# An antibody Fv against a Streptomyces pyridoxamine 5'-phosphate oxidase family protein

The surface this antibody covers is made of a helix near the target's N-terminus, a short stretch of strand, and a later helix with the loop that follows it. It mixes nonpolar side chains, charged residues and exposed backbone. The target is a pyridoxamine 5'-phosphate oxidase family protein from an unclassified Streptomyces, possibly a single domain of it.

Target sequence: MRDRLYREKHVWLCTVRPDGSTHVTPVWFVFLKDSWWIGADGASVKVRNIEAFPRVSLALEDGRLPVVAEGEAVVHRGRFPERILDAFAAKYAWDASTPYRPDGERVLLEVPVRRWLLAGAAQ

Starting Fv: VH: EVQLVESGGGLVQPGGSLRLSCAASGFEFFYSTLHWVRQAPGKGLEWVASINQVHDTTSYADSVKGRFTISADTSKNTAYLQMNSLRAEDTAVYYCAREKLRVSSDGSQYYYLDYWGQGTLVTVSS VL: DIQMTQSPSSLSASVGDRVTITCRASQSIGNNLAWYQQKPGKAPKLLIYSASTLQSGVPSRFSGSRSGTDFTLTISSLQPEDFATYYCQQYDSSSGIWTFGQGTKVEIK

All structures and binding effects here are inferred by computation, and none has been measured. HC and LC denote the antibody's heavy and light chains, numbered sequentially rather than by an antibody scheme. The starting model touches the target through the three HC CDR loops, with no steady LC contact. Each mutant carries one swap and is compared with the reference, the best design so far.

## CDR-H3 and the target's helix-to-loop junction

How does HC Leu101→Ile alter the interaction with the target?

Result: The predicted interaction is about the same, and the starting design remains the reference. Leucine rests against target Ala89 and Ala93, whereas isoleucine, which branches closer to the backbone, reaches only Ala89. HC Gln109 also loses its hydrogen bond to the Ala93 backbone. New packing of HC Val103 on target Ala93 and HC Asp56 on target Arg7 may offset these losses.

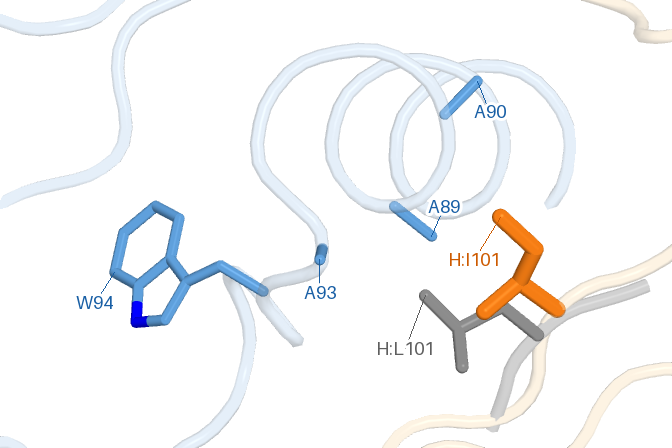
HC Leu101→Ile, with the old side chain in gray, the new one in orange, and target Ala89, Ala90, Ala93 and Trp94 in blue. Here and below, any dashes link polar atoms that lie close in one sampled model; only those that persist from model to model count as bonds in the text.

Does HC Gln109→Lys cost us anything in binding?

Result: No, it is predicted to gain binding, and this mutant becomes the reference. Like glutamine, lysine hydrogen-bonds to the backbone of target Ala93, but it also lies against Trp94. Its long hydrocarbon stem and terminal amine plausibly suit a spot where an aromatic ring adjoins exposed backbone. In CDR-H2, HC Asn52 also gains a hydrogen bond to the backbone of target Ala90.

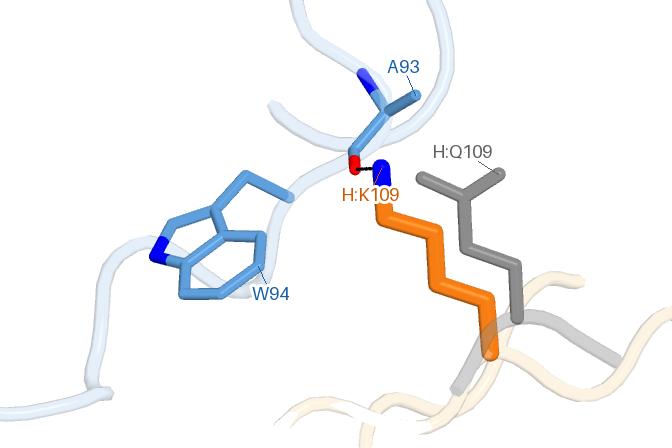
HC Gln109→Lys beside target Ala93 and Trp94.

## CDR-H1 and CDR-H2 across the target's helices and strand

Does the HC Gln53→Pro mutant show enhanced affinity over the reference?

Result: No, computed affinity is comparable, and the swap is not kept. This CDR-H2 position hydrogen-bonds to target Arg7 through its own backbone, and proline preserves that bond, suggesting that the glutamine side chain matters little. Nearby, HC Val54 slips off target Ala90, while HC Lys109 adds packing on Ala93.

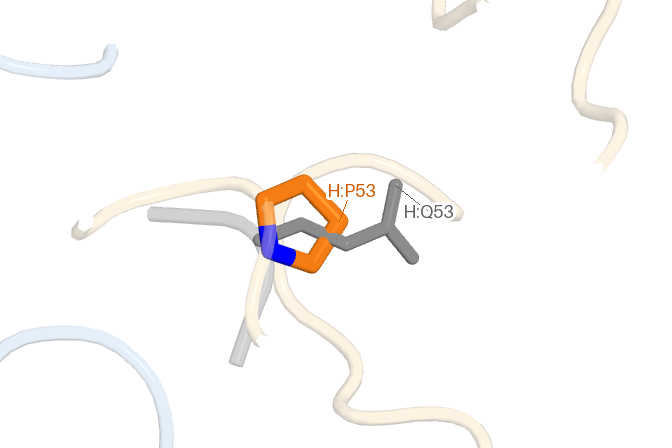
HC Gln53→Pro, with no target residue near enough to be drawn.

Should HC Glu28→Asp go into an affinity-maturation round?

Result: It is optional; predicted binding seems unaffected, so the reference keeps glutamate. Both acids touch target Leu32 from CDR-H1. The shorter aspartate adds a salt bridge to target Arg83, and HC Lys109 again picks up Ala93. The new ion pair brings no clear benefit, perhaps because surface charges are already well solvated by water.

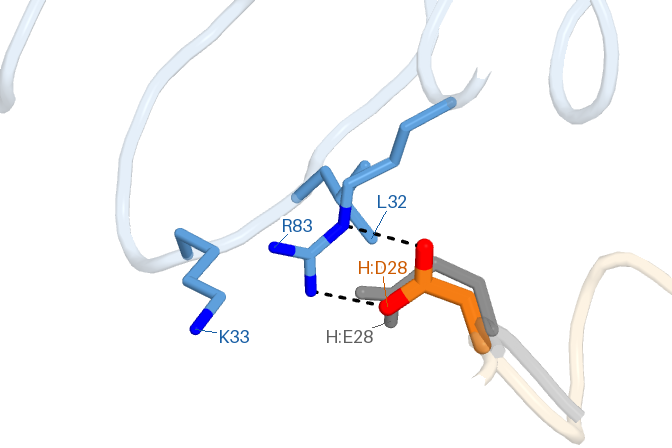
HC Glu28→Asp with target Leu32, Lys33 and Arg83.

What does HC Tyr31→Phe do to the interaction?

Result: The modelled interaction is diminished, and tyrosine stays. This CDR-H1 ring sits among target Tyr6, Val30, Leu32, Ala87 and Lys91, and the residue hydrogen-bonds to the backbone of target Phe31. Phenylalanine retains most of the packing but loses that bond and the Val30 contact. The hydroxyl probably ties the ring to the strand by satisfying a backbone polar group.

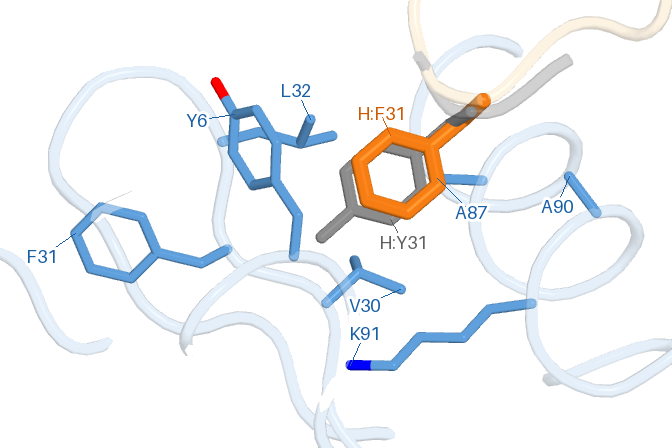
HC Tyr31→Phe among target Tyr6, Val30, Phe31, Leu32, Ala87, Ala90 and Lys91.

Does HC Asn52→Tyr come at a cost in binding?

Result: Yes, binding is predicted to weaken, and the reference stands. Asparagine hydrogen-bonds to the backbone of target Ala90, while tyrosine finds no lasting contact. The losses spread: HC Val54 leaves target Ala90, HC Val103 leaves Asp95, and HC Lys109 packs against Ala93 but no longer hydrogen-bonds to it. The large ring may disturb how CDR-H2 and CDR-H3 sit.

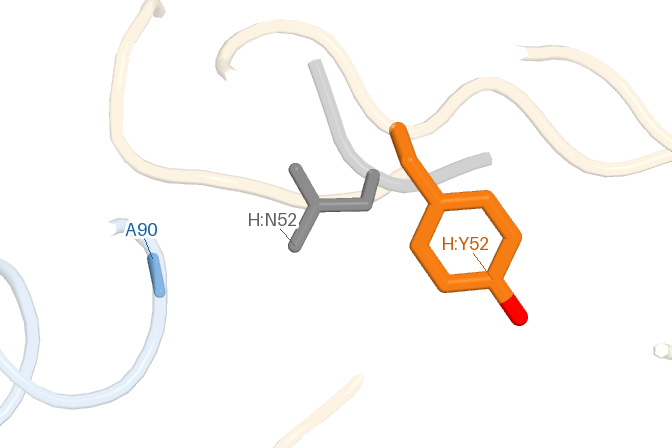
HC Asn52→Tyr near target Ala90.

Does HC Phe30→Ile raise affinity above that of the reference?

Result: Yes, predicted affinity is enhanced, and the new reference carries HC Ile30 along with HC Lys109. In the previous reference, this CDR-H1 phenylalanine touches target Tyr6 and Arg7; isoleucine touches only Tyr6. A compact nonpolar side chain may fit the N-terminal helix more comfortably, but the contacts alone do not explain the gain.

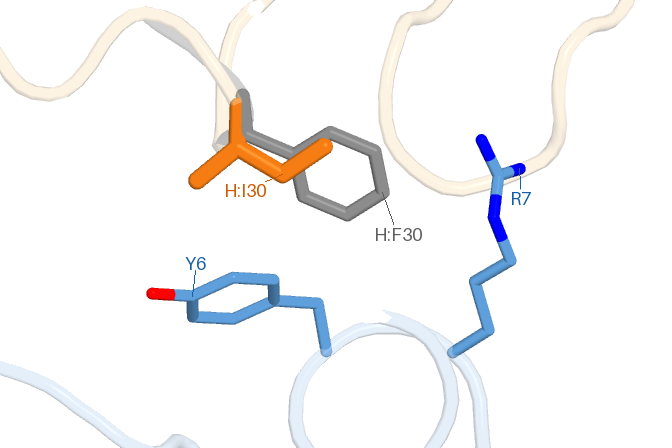
HC Phe30→Ile beside target Tyr6 and Arg7.

Is HC Phe27→Asp worth taking into affinity maturation?

Result: No; it seems to undermine predicted binding and is dropped. Phenylalanine has no steady target contact, while aspartate touches target Lys33 without forming a salt bridge. An aromatic residue here commonly supports the fold of CDR-H1 from within, so replacing it with a small charged one could unsettle the loop that presents HC Ile30 and HC Tyr31.

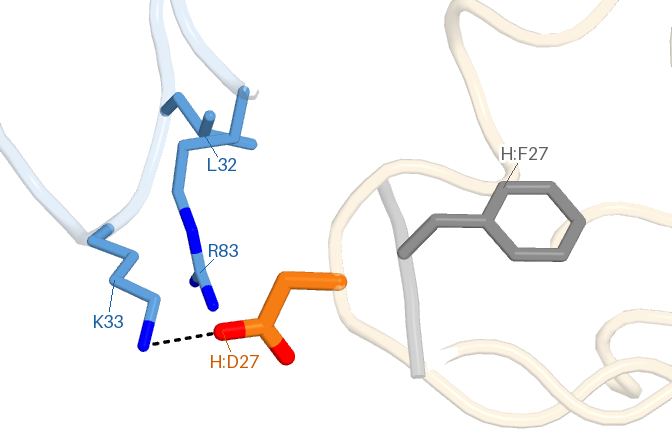
HC Phe27→Asp with target Leu32, Lys33 and Arg83, the old binder laid onto the new pose.

How does HC Asp56→Arg change the interaction?

Result: The computed interaction is enhanced, and HC Arg56 joins HC Ile30 and HC Lys109 in the reference. Aspartate in this CDR-H2 position only grazes target Arg7. Arginine packs along Arg7 and forms a salt bridge with target Asp3. This brings two positive charges close together, but arginines can stack, and the added packing and ion pair apparently outweigh any repulsion.

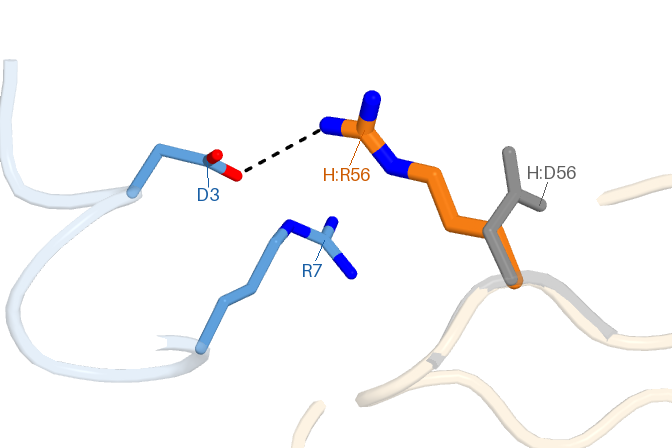
HC Asp56→Arg with target Asp3 and Arg7.

## Contacts along the target's strand, later helix and loop

In this reference, does HC Leu101→Ile cost any binding?

Result: Yes, some predicted binding is lost, and leucine stays. As before, isoleucine keeps target Ala89 and gives up Ala93. This time HC Val54 also leaves target Ala90, HC Lys109 trades packing on Trp94 for Ala93, and HC Arg102 loses a salt bridge that the reference makes with target Glu82. A swap that is neutral in one background can be unfavorable in another, possibly because different neighboring contacts depend on it.

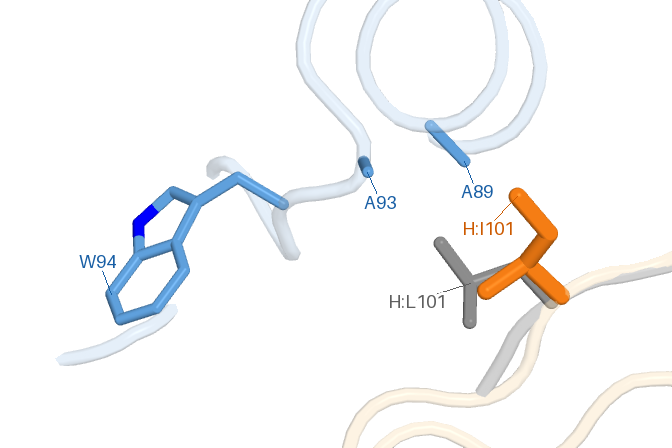
HC Leu101→Ile with target Ala89, Ala93 and Trp94.

With HC Ile30 and HC Arg56 in place, does HC Tyr31→Phe enhance affinity?

Result: No, modelled affinity is again diminished, and the swap is set aside. Phenylalanine keeps target Tyr6, Val30, Leu32 and Ala87 and adds Lys91, but loses both the packing and the backbone hydrogen bond at target Phe31. HC Val54 also comes off target Ala90. Since the Val30 contact survives this time, the missing hydrogen bond is the likeliest shared cause in the two backgrounds.

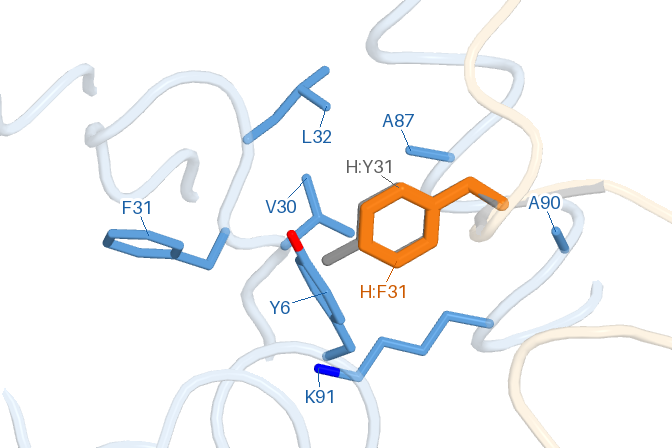
HC Tyr31→Phe surrounded by target Tyr6, Val30, Phe31, Leu32, Ala87, Ala90 and Lys91.

Should HC Lys109→Met go forward for affinity maturation?

Result: No; it is predicted to undermine binding severely, so lysine remains. Methionine merely brushes target Ala93, losing both the backbone hydrogen bond and the packing on Trp94. It is similar to lysine in length but has no side-chain hydrogen-bond donor, which glutamine and lysine both provide. The polar tip probably holds the stem in place against the tryptophan.

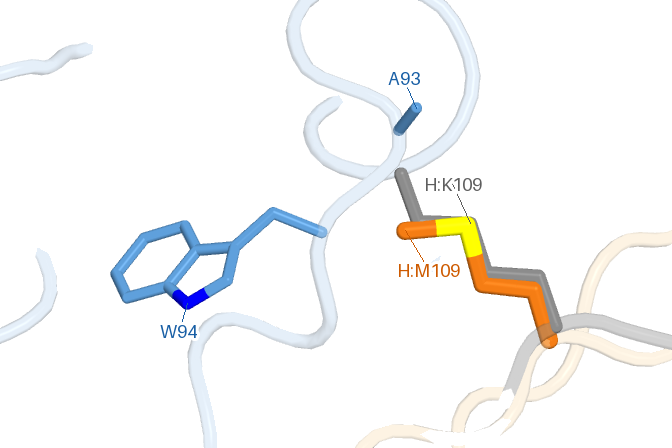
HC Lys109→Met beside target Ala93 and Trp94.

What effect does HC Leu101→Val have on the interaction?

Result: The predicted interaction is greatly diminished, and the reference is unchanged. Where leucine spans target Ala89 and Ala93, valine scarcely reaches Ala89. HC Asn52 and HC Val54 lose their contacts with target Ala90, and HC Arg102 loses its salt bridge to Glu82, though HC Lys109 gains packing on Ala93. Leucine, isoleucine and valine cover progressively less of this alanine patch, suggesting that reach and shape matter as well as nonpolar character.

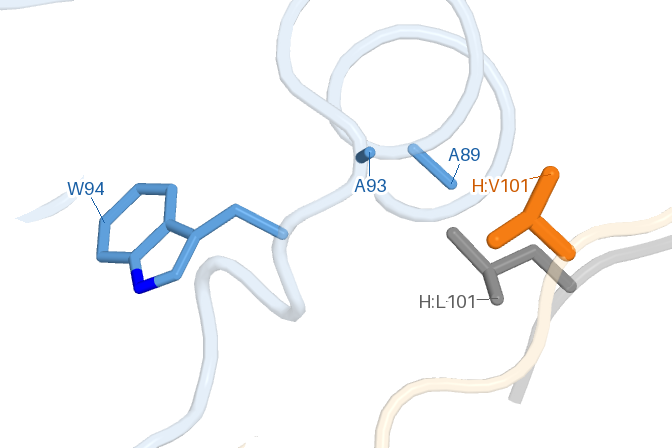
HC Leu101→Val with target Ala89, Ala93 and Trp94.

Does HC Asn52→Trp carry a binding penalty?

Result: Yes, computed binding falls, and asparagine is retained. Tryptophan still hydrogen-bonds to the backbone of target Ala90, yet packing is lost between HC Tyr31 and target Phe31, HC Val54 and target Ala90, and HC Lys109 and target Trp94. Both aromatic replacements fare worse, whether or not the bond survives, which points to excess bulk as the likely problem.

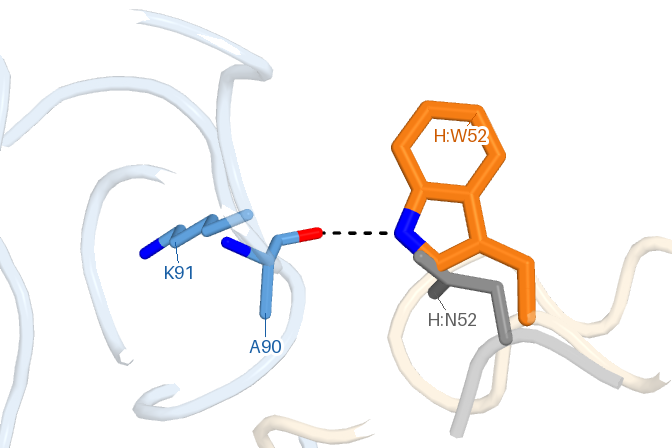
HC Asn52→Trp near target Ala90 and Lys91.

## The assembled interface

The best design combines HC Gln109→Lys, HC Phe30→Ile and HC Asp56→Arg, with the LC unchanged. It is predicted to bind far better than the starting Fv, and its interface is modelled with confidence.

Final Fv: VH: EVQLVESGGGLVQPGGSLRLSCAASGFEFIYSTLHWVRQAPGKGLEWVASINQVHRTTSYADSVKGRFTISADTSKNTAYLQMNSLRAEDTAVYYCAREKLRVSSDGSKYYYLDYWGQGTLVTVSS VL: DIQMTQSPSSLSASVGDRVTITCRASQSIGNNLAWYQQKPGKAPKLLIYSASTLQSGVPSRFSGSRSGTDFTLTISSLQPEDFATYYCQQYDSSSGIWTFGQGTKVEIK

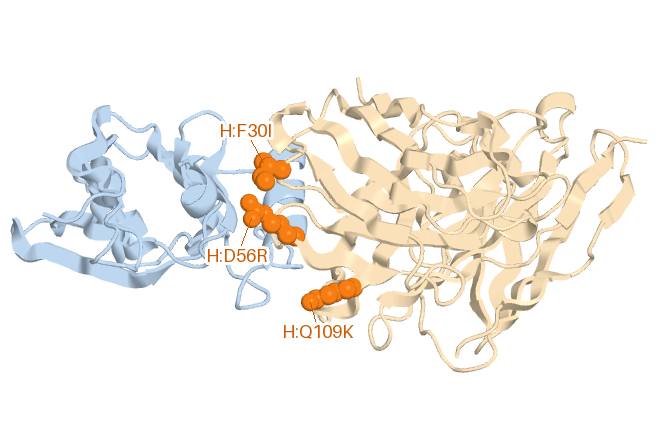
The whole final complex, with the target in pale blue, the binder in pale orange, and side chains that differ from the start as orange spheres.

## What this target wants from a binder

The predictions favor side chains that combine nonpolar packing with a hydrogen bond to the target's backbone: tyrosine at HC 31, against the strand at target Phe31, and lysine at HC 109, against target Ala93 and Trp94. They favor leucine at HC 101 to span target Ala89 and Ala93, and a small polar asparagine at HC 52 facing Ala90. On the target's N-terminal helix, they prefer isoleucine to phenylalanine at HC 30 beside Tyr6, and arginine to aspartate at HC 56 near Asp3.

Other modelled contacts are not tested by a swap. HC Val54 and HC His55 engage the end of the target's later helix, HC Val103 covers target Trp94 and Asp95, and HC Lys100 and HC Arg102 meet the acidic patch of target Glu82 and Asp86. HC 28 tolerates either acid, and HC 53 accepts proline.

The predictions argue against removing the hydrogen-bonding tip at HC 31 or HC 109, shortening the reach of HC 101, placing a bulky aromatic at HC 52, or exchanging HC Phe27 for aspartate. A new contact alone does not ensure better predicted binding, so judge each swap also by what its neighbors keep.